# Editing a minibinder against a Vibrio transglutaminase

The starting design is a 63-residue minibinder that rests its first and third helices and its N-terminal loop against the T1SS-associated transglutaminase of Vibrio ishigakensis. All structures and binding effects described here come from computation, and none has been measured in a laboratory.

Target sequence: MVNTINNHYNNTYSYEYDKNIYNTSDFWATPEEFKANMKGDCEDFAIAKFFELKNFGFQDVKLLLVTTQRNTKHMVASVTIHNTVYILDNARDHISYLEERKDLRFEIAFNETDVWAGHGHNSTNTIPMRLKKFQRVLKAR

Starting binder sequence: MEMKLSLTEYLSFVDNSKTQDEFKAAVREILKRKAGNDPAYDAEIEIKAQEFANLYEDEKRSQ

The two are predicted to dock like this:
């Protein structure tokens, strides 16, 4: 089921920078806005998958802000099942185990209630954190 | 021990702090309380408070 959700979103919706959709580079769309536009950037995919996983009854679902090996900001969704953490990434055709994603540096994890600071290391600059934007997403649901 | 904040706590501390140092102090205090004020956690708490504090400027700017 988890891999089916990942593939559904990755194959149904198109990647597009939020600047081109919302005339701003840093907008977090609700799942409804994302689906209506049929396109979005990495956080839009991750947020839609987060809510879809919760809709299917998965309990331990998080959003992860990470830094790539190219020092770019990225967001993925995670689900933990029986102590195994699976990563849903718009840039990958298949879900991954967390330990397979050593290319990602964890900066922060969050869900609708909690925030976990990660062991992230900014190799150039502080990664922008914008959890305030998640409040709008939560209120719109 | 899982060192976390509620989303409400995190954003409230950002809103109510004028500097990164003020934010860090608020986070340190709440993490100490969550740890039952056990001084055995003080070193870990300081590390985590700094990790949260690193997020302050970006979160503040997004307001």
């Amino acid at each position: 089921m988890v891999n089916t959700i990942n593939n559904h979103y990755n194959n149904t919706y198109s990647y597009e920078y939020d600047k081109n959709i919302y005339n701003t580079s840093d907008f977090w769309a609700t799942p409804e806005e994302f689906k209506a536009n049929m396109k979005g950037d990495c956080e839009d995919f991750a947020i839609a998958k987060f809510f879809e996983l919760k809709n299917f009854g998965f309990q331990d679902v998080k959003l992860l802000l990470v830094t790539t090996q190219r020092n770019t900001k990225h967001m993925v969704a995670s689900v933990t099942i029986h102590n195994t953490v699976y990563i849903l990434d718009n840039a990958r055709d298949h879900i991954s185990y967390l330990e397979e994603r050593k290319d990602l540096r964890f900066e922060i994890a969050f869900n609708e209630t909690d925030v976990w600071a990660g062991h992230g290391h900014n190799s150039t600059n502080t990664i922008p954190m914008r959890l305030k934007k998640f409040q709008r997403v939560l209120k719109a649901r | 021990m899982e060192m976390k904040l509620s989303l409400t706590e995190y954003l409230s501390f950002v809103d109510n702090s004028k500097t990164q140092d003020e934010f860090k102090a608020a986070v340190r205090e709440i993490l100490k309380r969550k740890a039952g004020n056990d001084p055995a956690y003080d070193a870990e708490i300081e590390i985590k408070a700094q990790e949260f504090a690193n997020l302050y400027e970006d979160e503040k700017r997004s307001q």

The binder's N-terminal loop runs along the target strand carrying V115 and W116. Helix 1 covers target V115 and L131, while helix 3 reaches target I108, A117 and the stretch from P128 to K132. Throughout, residues numbered above 100 belong to the target and the rest to the binder. Each variant is made from, and compared with, the best design so far, called the parent.

## L7G

Binder L7, in helix 1, touches target T113, V115 and L131 and forms a backbone hydrogen bond with T113. What happens when glycine takes its place?

The variant is predicted to bind far worse, and it cannot be placed reliably on the target. Glycine probably leaves the hydrophobic patch uncovered and loosens the start of the helix.

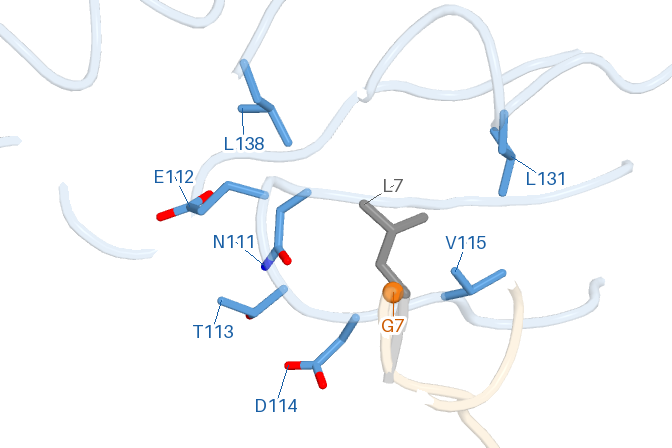
L7G is overlaid on the parent's pose near target T113, V115 and L131, with the old side chain gray, the new residue orange and the target blue. In every panel, a dashed line is a polar contact in that particular model; the text follows the consensus of the predictions, so the two can differ.

## L5F+E59L

Binder L5 pairs its backbone with target V115. E59, in helix 3, lies against target R130 and L131 and hydrogen-bonds to the backbone of L131 and K132. How do phenylalanine and leucine fare in these places?

Predicted binding is much worse, with no dependable docking. Leucine cannot make the side-chain hydrogen bonds of E59, and phenylalanine may crowd the loop, but the pair does not reveal which matters more.

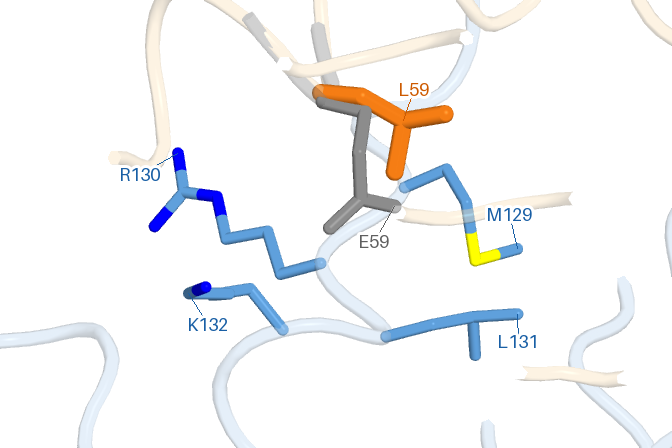
E59L is overlaid on the parent's pose beside target M129, R130, L131 and K132.

## L55A

Binder L55, in helix 3, leans on target I108. Is alanine enough here?

This variant is predicted to bind worse, and its position on the target is uncertain. A methyl group is likely too short to reach I108.

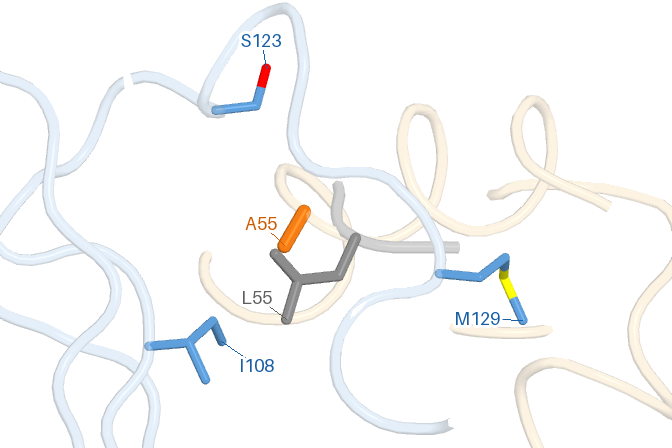
L55A is shown with target I108, S123 and M129.

## K48L

Binder K48 extends from helix 3 to hydrogen-bond with the backbone of target A117. What does leucine do in its place?

The prediction is for far worse binding, and no trustworthy arrangement emerges. Leucine has no side-chain donor, so losing that hydrogen bond is a plausible cause.

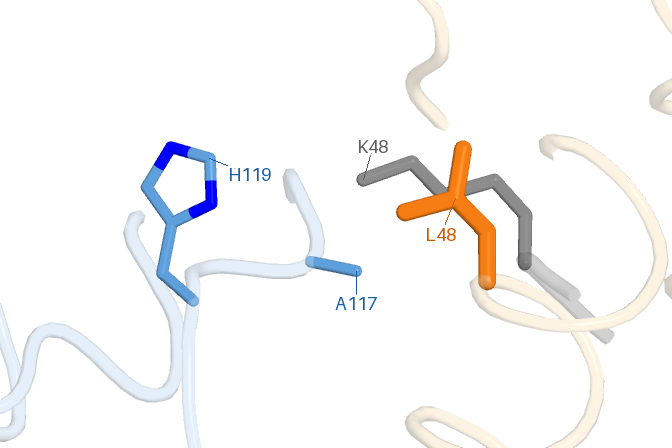
K48L is shown with target A117 and H119.

## L55H

How does histidine compare with binder L55, whose contact is target I108?

It is predicted to bind better, so L55H enters the parent. H55 still touches I108, and it also meets target E107 and hydrogen-bonds to its backbone. The ring seems to supply the bulk that alanine lacks, plus a polar group that leucine lacks.

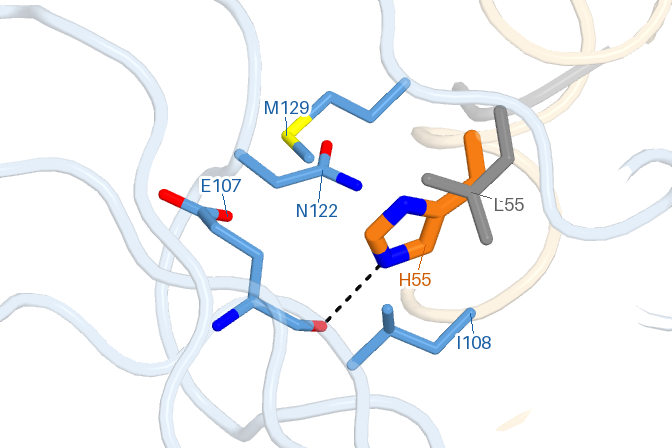
L55H is shown with target E107, I108, N122 and M129.

## E59D

Binder E59 contacts target R130 and L131 and bonds to the backbone of L131 and K132. What follows from keeping its charge on a shorter side chain?

Much worse binding is predicted. D59 holds no lasting contact with the target, although binder V14 gains target P128 and H55 gains target I127. Aspartate, one methylene shorter, apparently cannot reach the backbone groups.

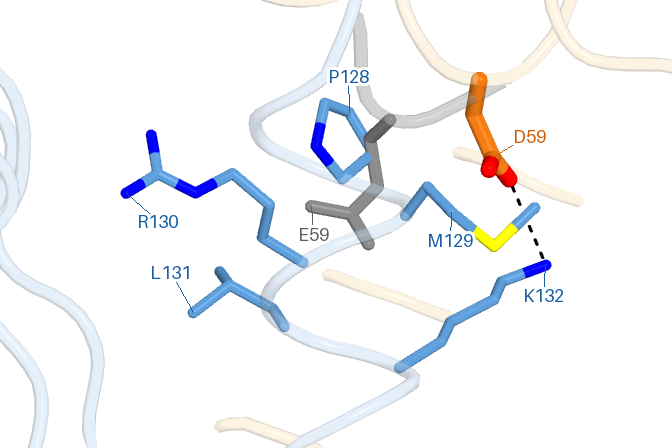
E59D is shown with target residues P128 through K132.

## L5R

Binder L5 meets target V115 through a backbone hydrogen bond. Does its side chain matter when it becomes arginine?

The variant is predicted to bind far worse and lacks a credible docked structure. The contacts do not explain this, since arginine has the same backbone. Leucine may help hold the loop in shape for pairing.

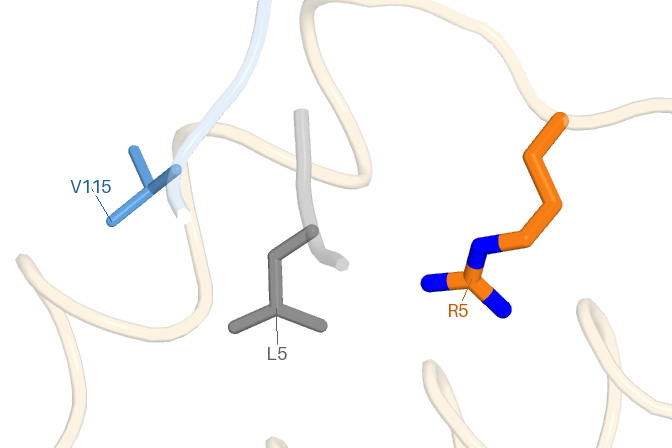
L5R is overlaid on the parent's pose next to target V115.

## Y10F+E51D

In the parent, binder Y10 in helix 1 touches target I108, V115 and L131, and E51 in helix 3 lies against target G118 and H119. What comes of removing the hydroxyl from one and shortening the other?

Together they are predicted to bind better, and both are carried forward. F10 keeps V115 and L131 but no longer touches I108. D51 keeps its neighbors and adds a hydrogen bond to H119. Elsewhere, binder N54 gains target H121, and L7 loses its packing against target T113.

The shorter acid may suit H119, and phenylalanine may suit the nonpolar patch, but neither edit is tested alone.

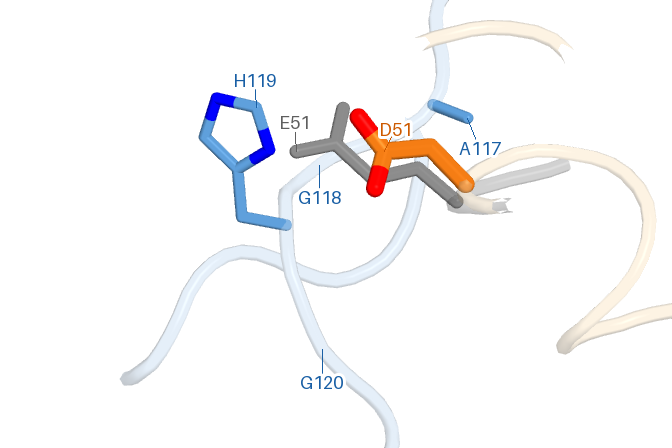
E51D is shown with target A117, G118, H119 and G120.

## E59Y

Can tyrosine stand in for binder E59, which sits against target R130 and L131 and bonds to the backbone of L131 and K132?

With tyrosine, the design is predicted to bind worse. Y59 only grazes target P128 and K132 and makes none of those hydrogen bonds, while binder F10 trades target V115 for P128. The rigid ring probably cannot put its hydroxyl where the glutamate's tip sits.

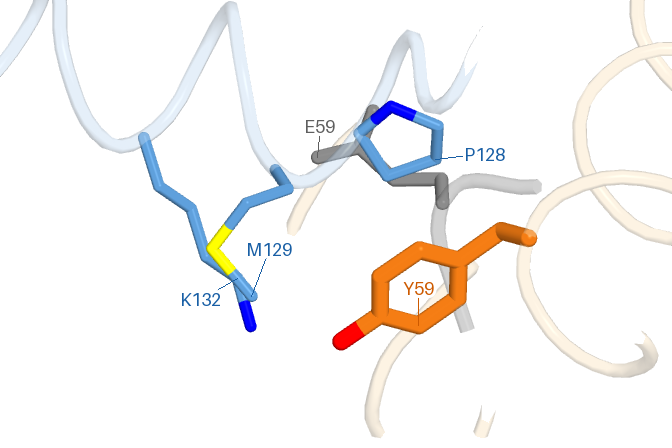
E59Y is shown near target P128, M129 and K132, with the old binder overlaid on the new pose.

## S62E

Binder S62, in the C-terminal loop, brushes target R130. What does a glutamate do near this arginine?

Predicted binding is far worse. E62 finds no stable partner, and the binder shifts: D58 loses target P128, and E59 loses both R130 and its bond to the L131 backbone. Another acid near D58 and E59 may unsettle this end of the binder, though the contacts do not establish why it moves.

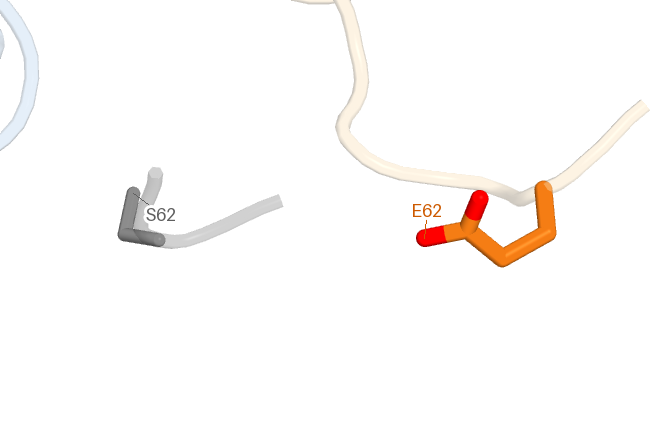
S62E is shown with the old binder overlaid on the new pose and no target residue close enough to draw.

## L11M

Binder L11, in helix 1, nestles against target L131, K132 and Q135. How does methionine fit?

The edited binder is predicted to bind much worse. M11 retains only K132, and binder N54 and R61 lose target H121 and P128, respectively. Branched leucine likely fills this spot better than a slender, flexible chain.

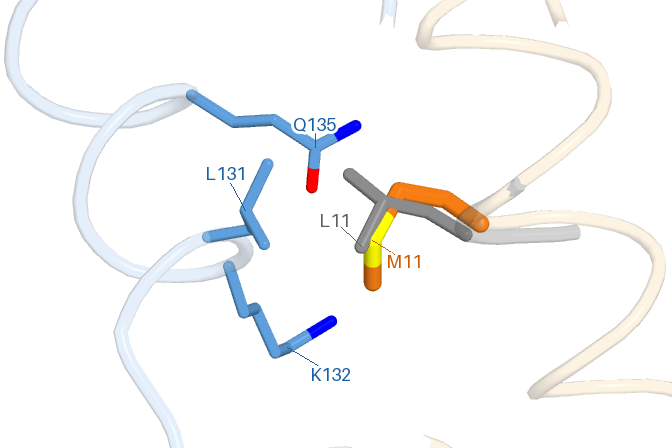
L11M is shown with target L131, K132 and Q135.

## N37G

Binder N37 lies in a loop and has no persistent contact with the target. What is the effect of glycine there?

The variant is predicted to bind worse. G37 also stays clear of the target, yet binder N54, D58 and E59 lose target H121, P128 and R130, respectively, while F10 and L11 pick up P128. No local contact explains this, but a looser loop might change how the helices sit.

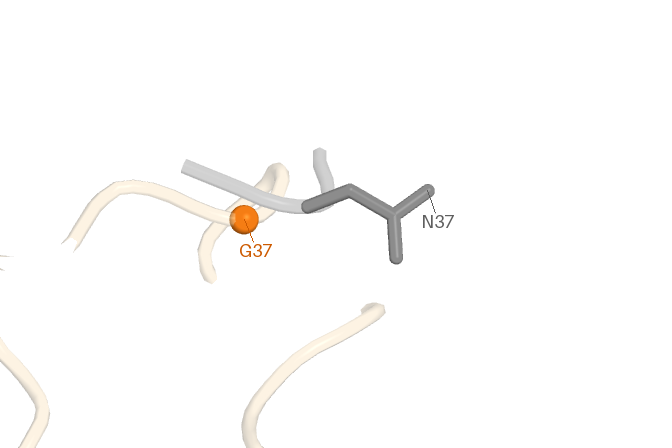
N37G is shown with no target residue near enough to draw.

## D15Q+N54Q

In the parent, binder D15 in helix 1 lightly touches target K132, and N54 in helix 3 rests on target H121. How does glutamine serve at both positions?

For this pair, far worse binding is predicted. Q15 has no consistent contact, Q54 only skims target G120 and H121, and binder R61 loses target P128. Removing the negative charge near K132 could be responsible, as could lengthening residue 54, or both.

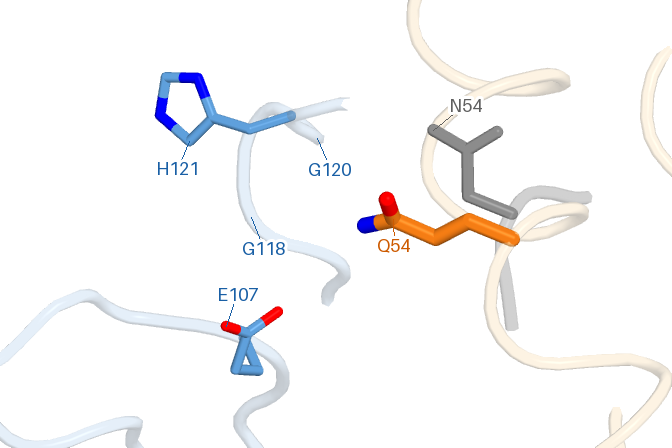
N54Q is shown with target E107, G118, G120 and H121.

## E59D with Y10F+E51D in place

Binder E59 still touches target R130 and L131 and bonds to the backbone of L131 and K132. How does aspartate behave in the current parent?

It is predicted to bind worse, though by less than before. D59 again has no lasting partner. Binder D58 and R61 lose target P128, and F10 leaves target V115 for I127 and P128. The repeat supports the idea that reach matters here.

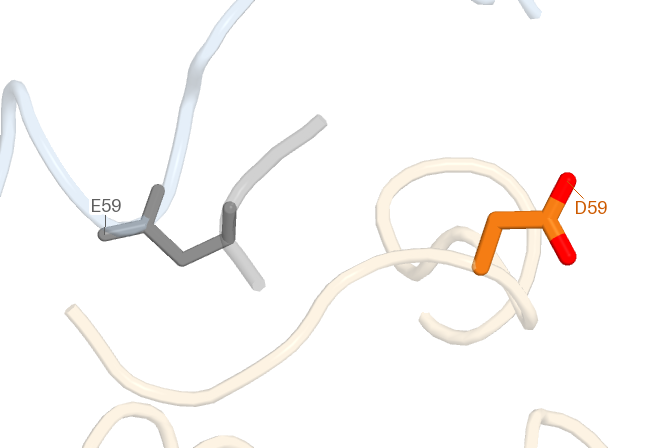
E59D is shown with the old binder overlaid on the new pose and no target residue within drawing range.

## K4H

Binder K4, in the N-terminal loop, lies against target D114 and W116 and forms a salt bridge with D114. What changes with histidine?

The computed outcome is far worse binding. H4 touches the same residues, and binder L7 regains target T113, but a hydrogen bond to D114 replaces the salt bridge. Histidine is mostly uncharged at neutral pH, so the lost charge pairing is the likely cost.

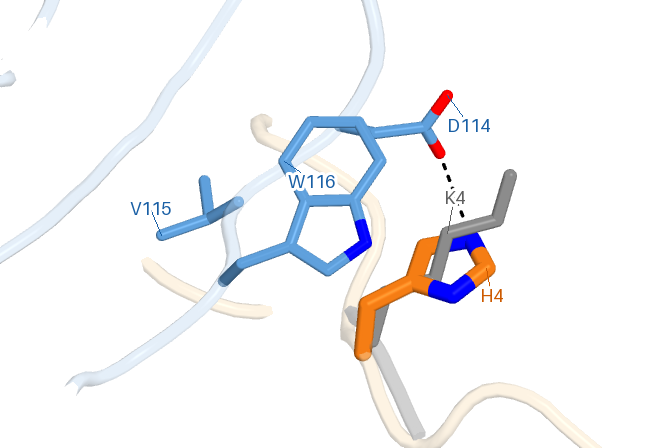
K4H is shown with target D114, V115 and W116.

## E59Q

What happens when binder E59, set against target R130 and L131 and bonded to the backbone of L131 and K132, becomes glutamine?

This variant is predicted to bind better and becomes the parent. Q59 stays against R130 and hydrogen-bonds to the backbone of target M129 and L131, while binder L7 recovers target T113.

Glutamine has glutamate's reach, and its amide can donate as well as accept hydrogen bonds. Given the aspartate and tyrosine variants, the site seems to need a flexible polar chain of this length more than a negative charge.

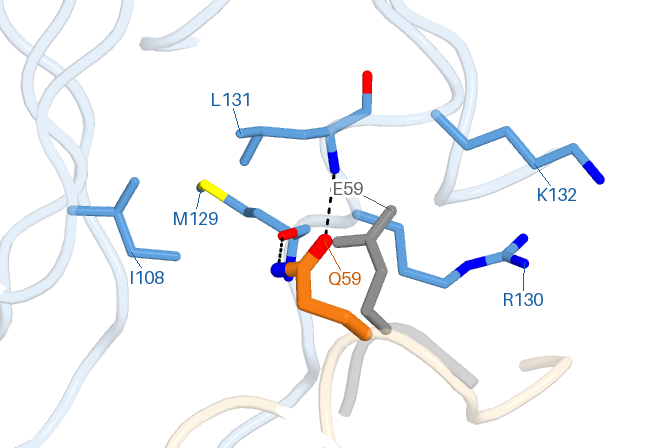
E59Q is shown with target I108, M129, R130, L131 and K132.

## L5M+L7V

Binder L5 pairs with the backbone of target V115. L7 pairs with that of target T113 and touches T113 and V115. How do methionine and valine perform here?

The combination is predicted to bind far worse. Both backbone bonds survive, and V7 adds target D114 and Q135, but the binder moves. Binder L11 loses Q135, and Q59 loses target R130 and its bond to M129. Either edit may reseat helix 1 at the expense of helix 3, and their effects cannot be separated.

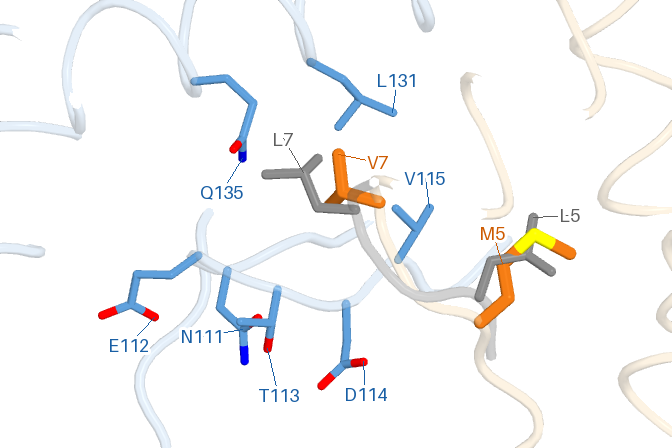
L5M+L7V is shown with target T113, D114, V115, L131 and Q135.

## What this target wants from a binder

The best design carries Y10F+E51D+L55H+E59Q. It is predicted to bind far better than the starting design, and its interface is modelled with confidence.

Final binder sequence: MEMKLSLTEFLSFVDNSKTQDEFKAAVREILKRKAGNDPAYDAEIEIKAQDFANHYEDQKRSQ

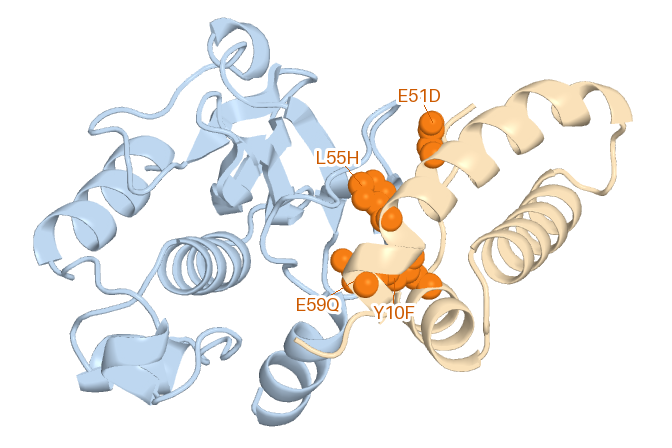
The final complex is shown with the target pale blue, the binder pale orange and the side chains that differ from the start as orange spheres.

The predictions favor a binder whose N-terminal backbone pairs with target T113 and V115, with leucines at positions 5 and 7 and a positive side chain at 4 facing target D114. They favor hydrophobic cover over target V115 and L131, supplied by the ring of F10 and the branched chains of L7 and L11. Binder F52 against target V115, W116 and A117, and E2 against W116, persist but are never varied.

Along helix 3, the predictions favor polar groups that reach the target's backbone: lysine at 48 for A117, histidine at 55 for E107, and glutamine at 59 for M129 and L131. Aspartate at 51 beside target H119 and at 15 beside target K132 also belong to the favored design, though both are tested only in paired edits.

The predictions disfavor stripping the side chains at 7 or 55, giving up the hydrogen-bond donor at 48 or the charge at 4, and putting a short acid or an aromatic ring at 59. They also disfavor arginine at 5, methionine at 11, an added acid at 62 and glycine at 37, even though that last position lies away from the target.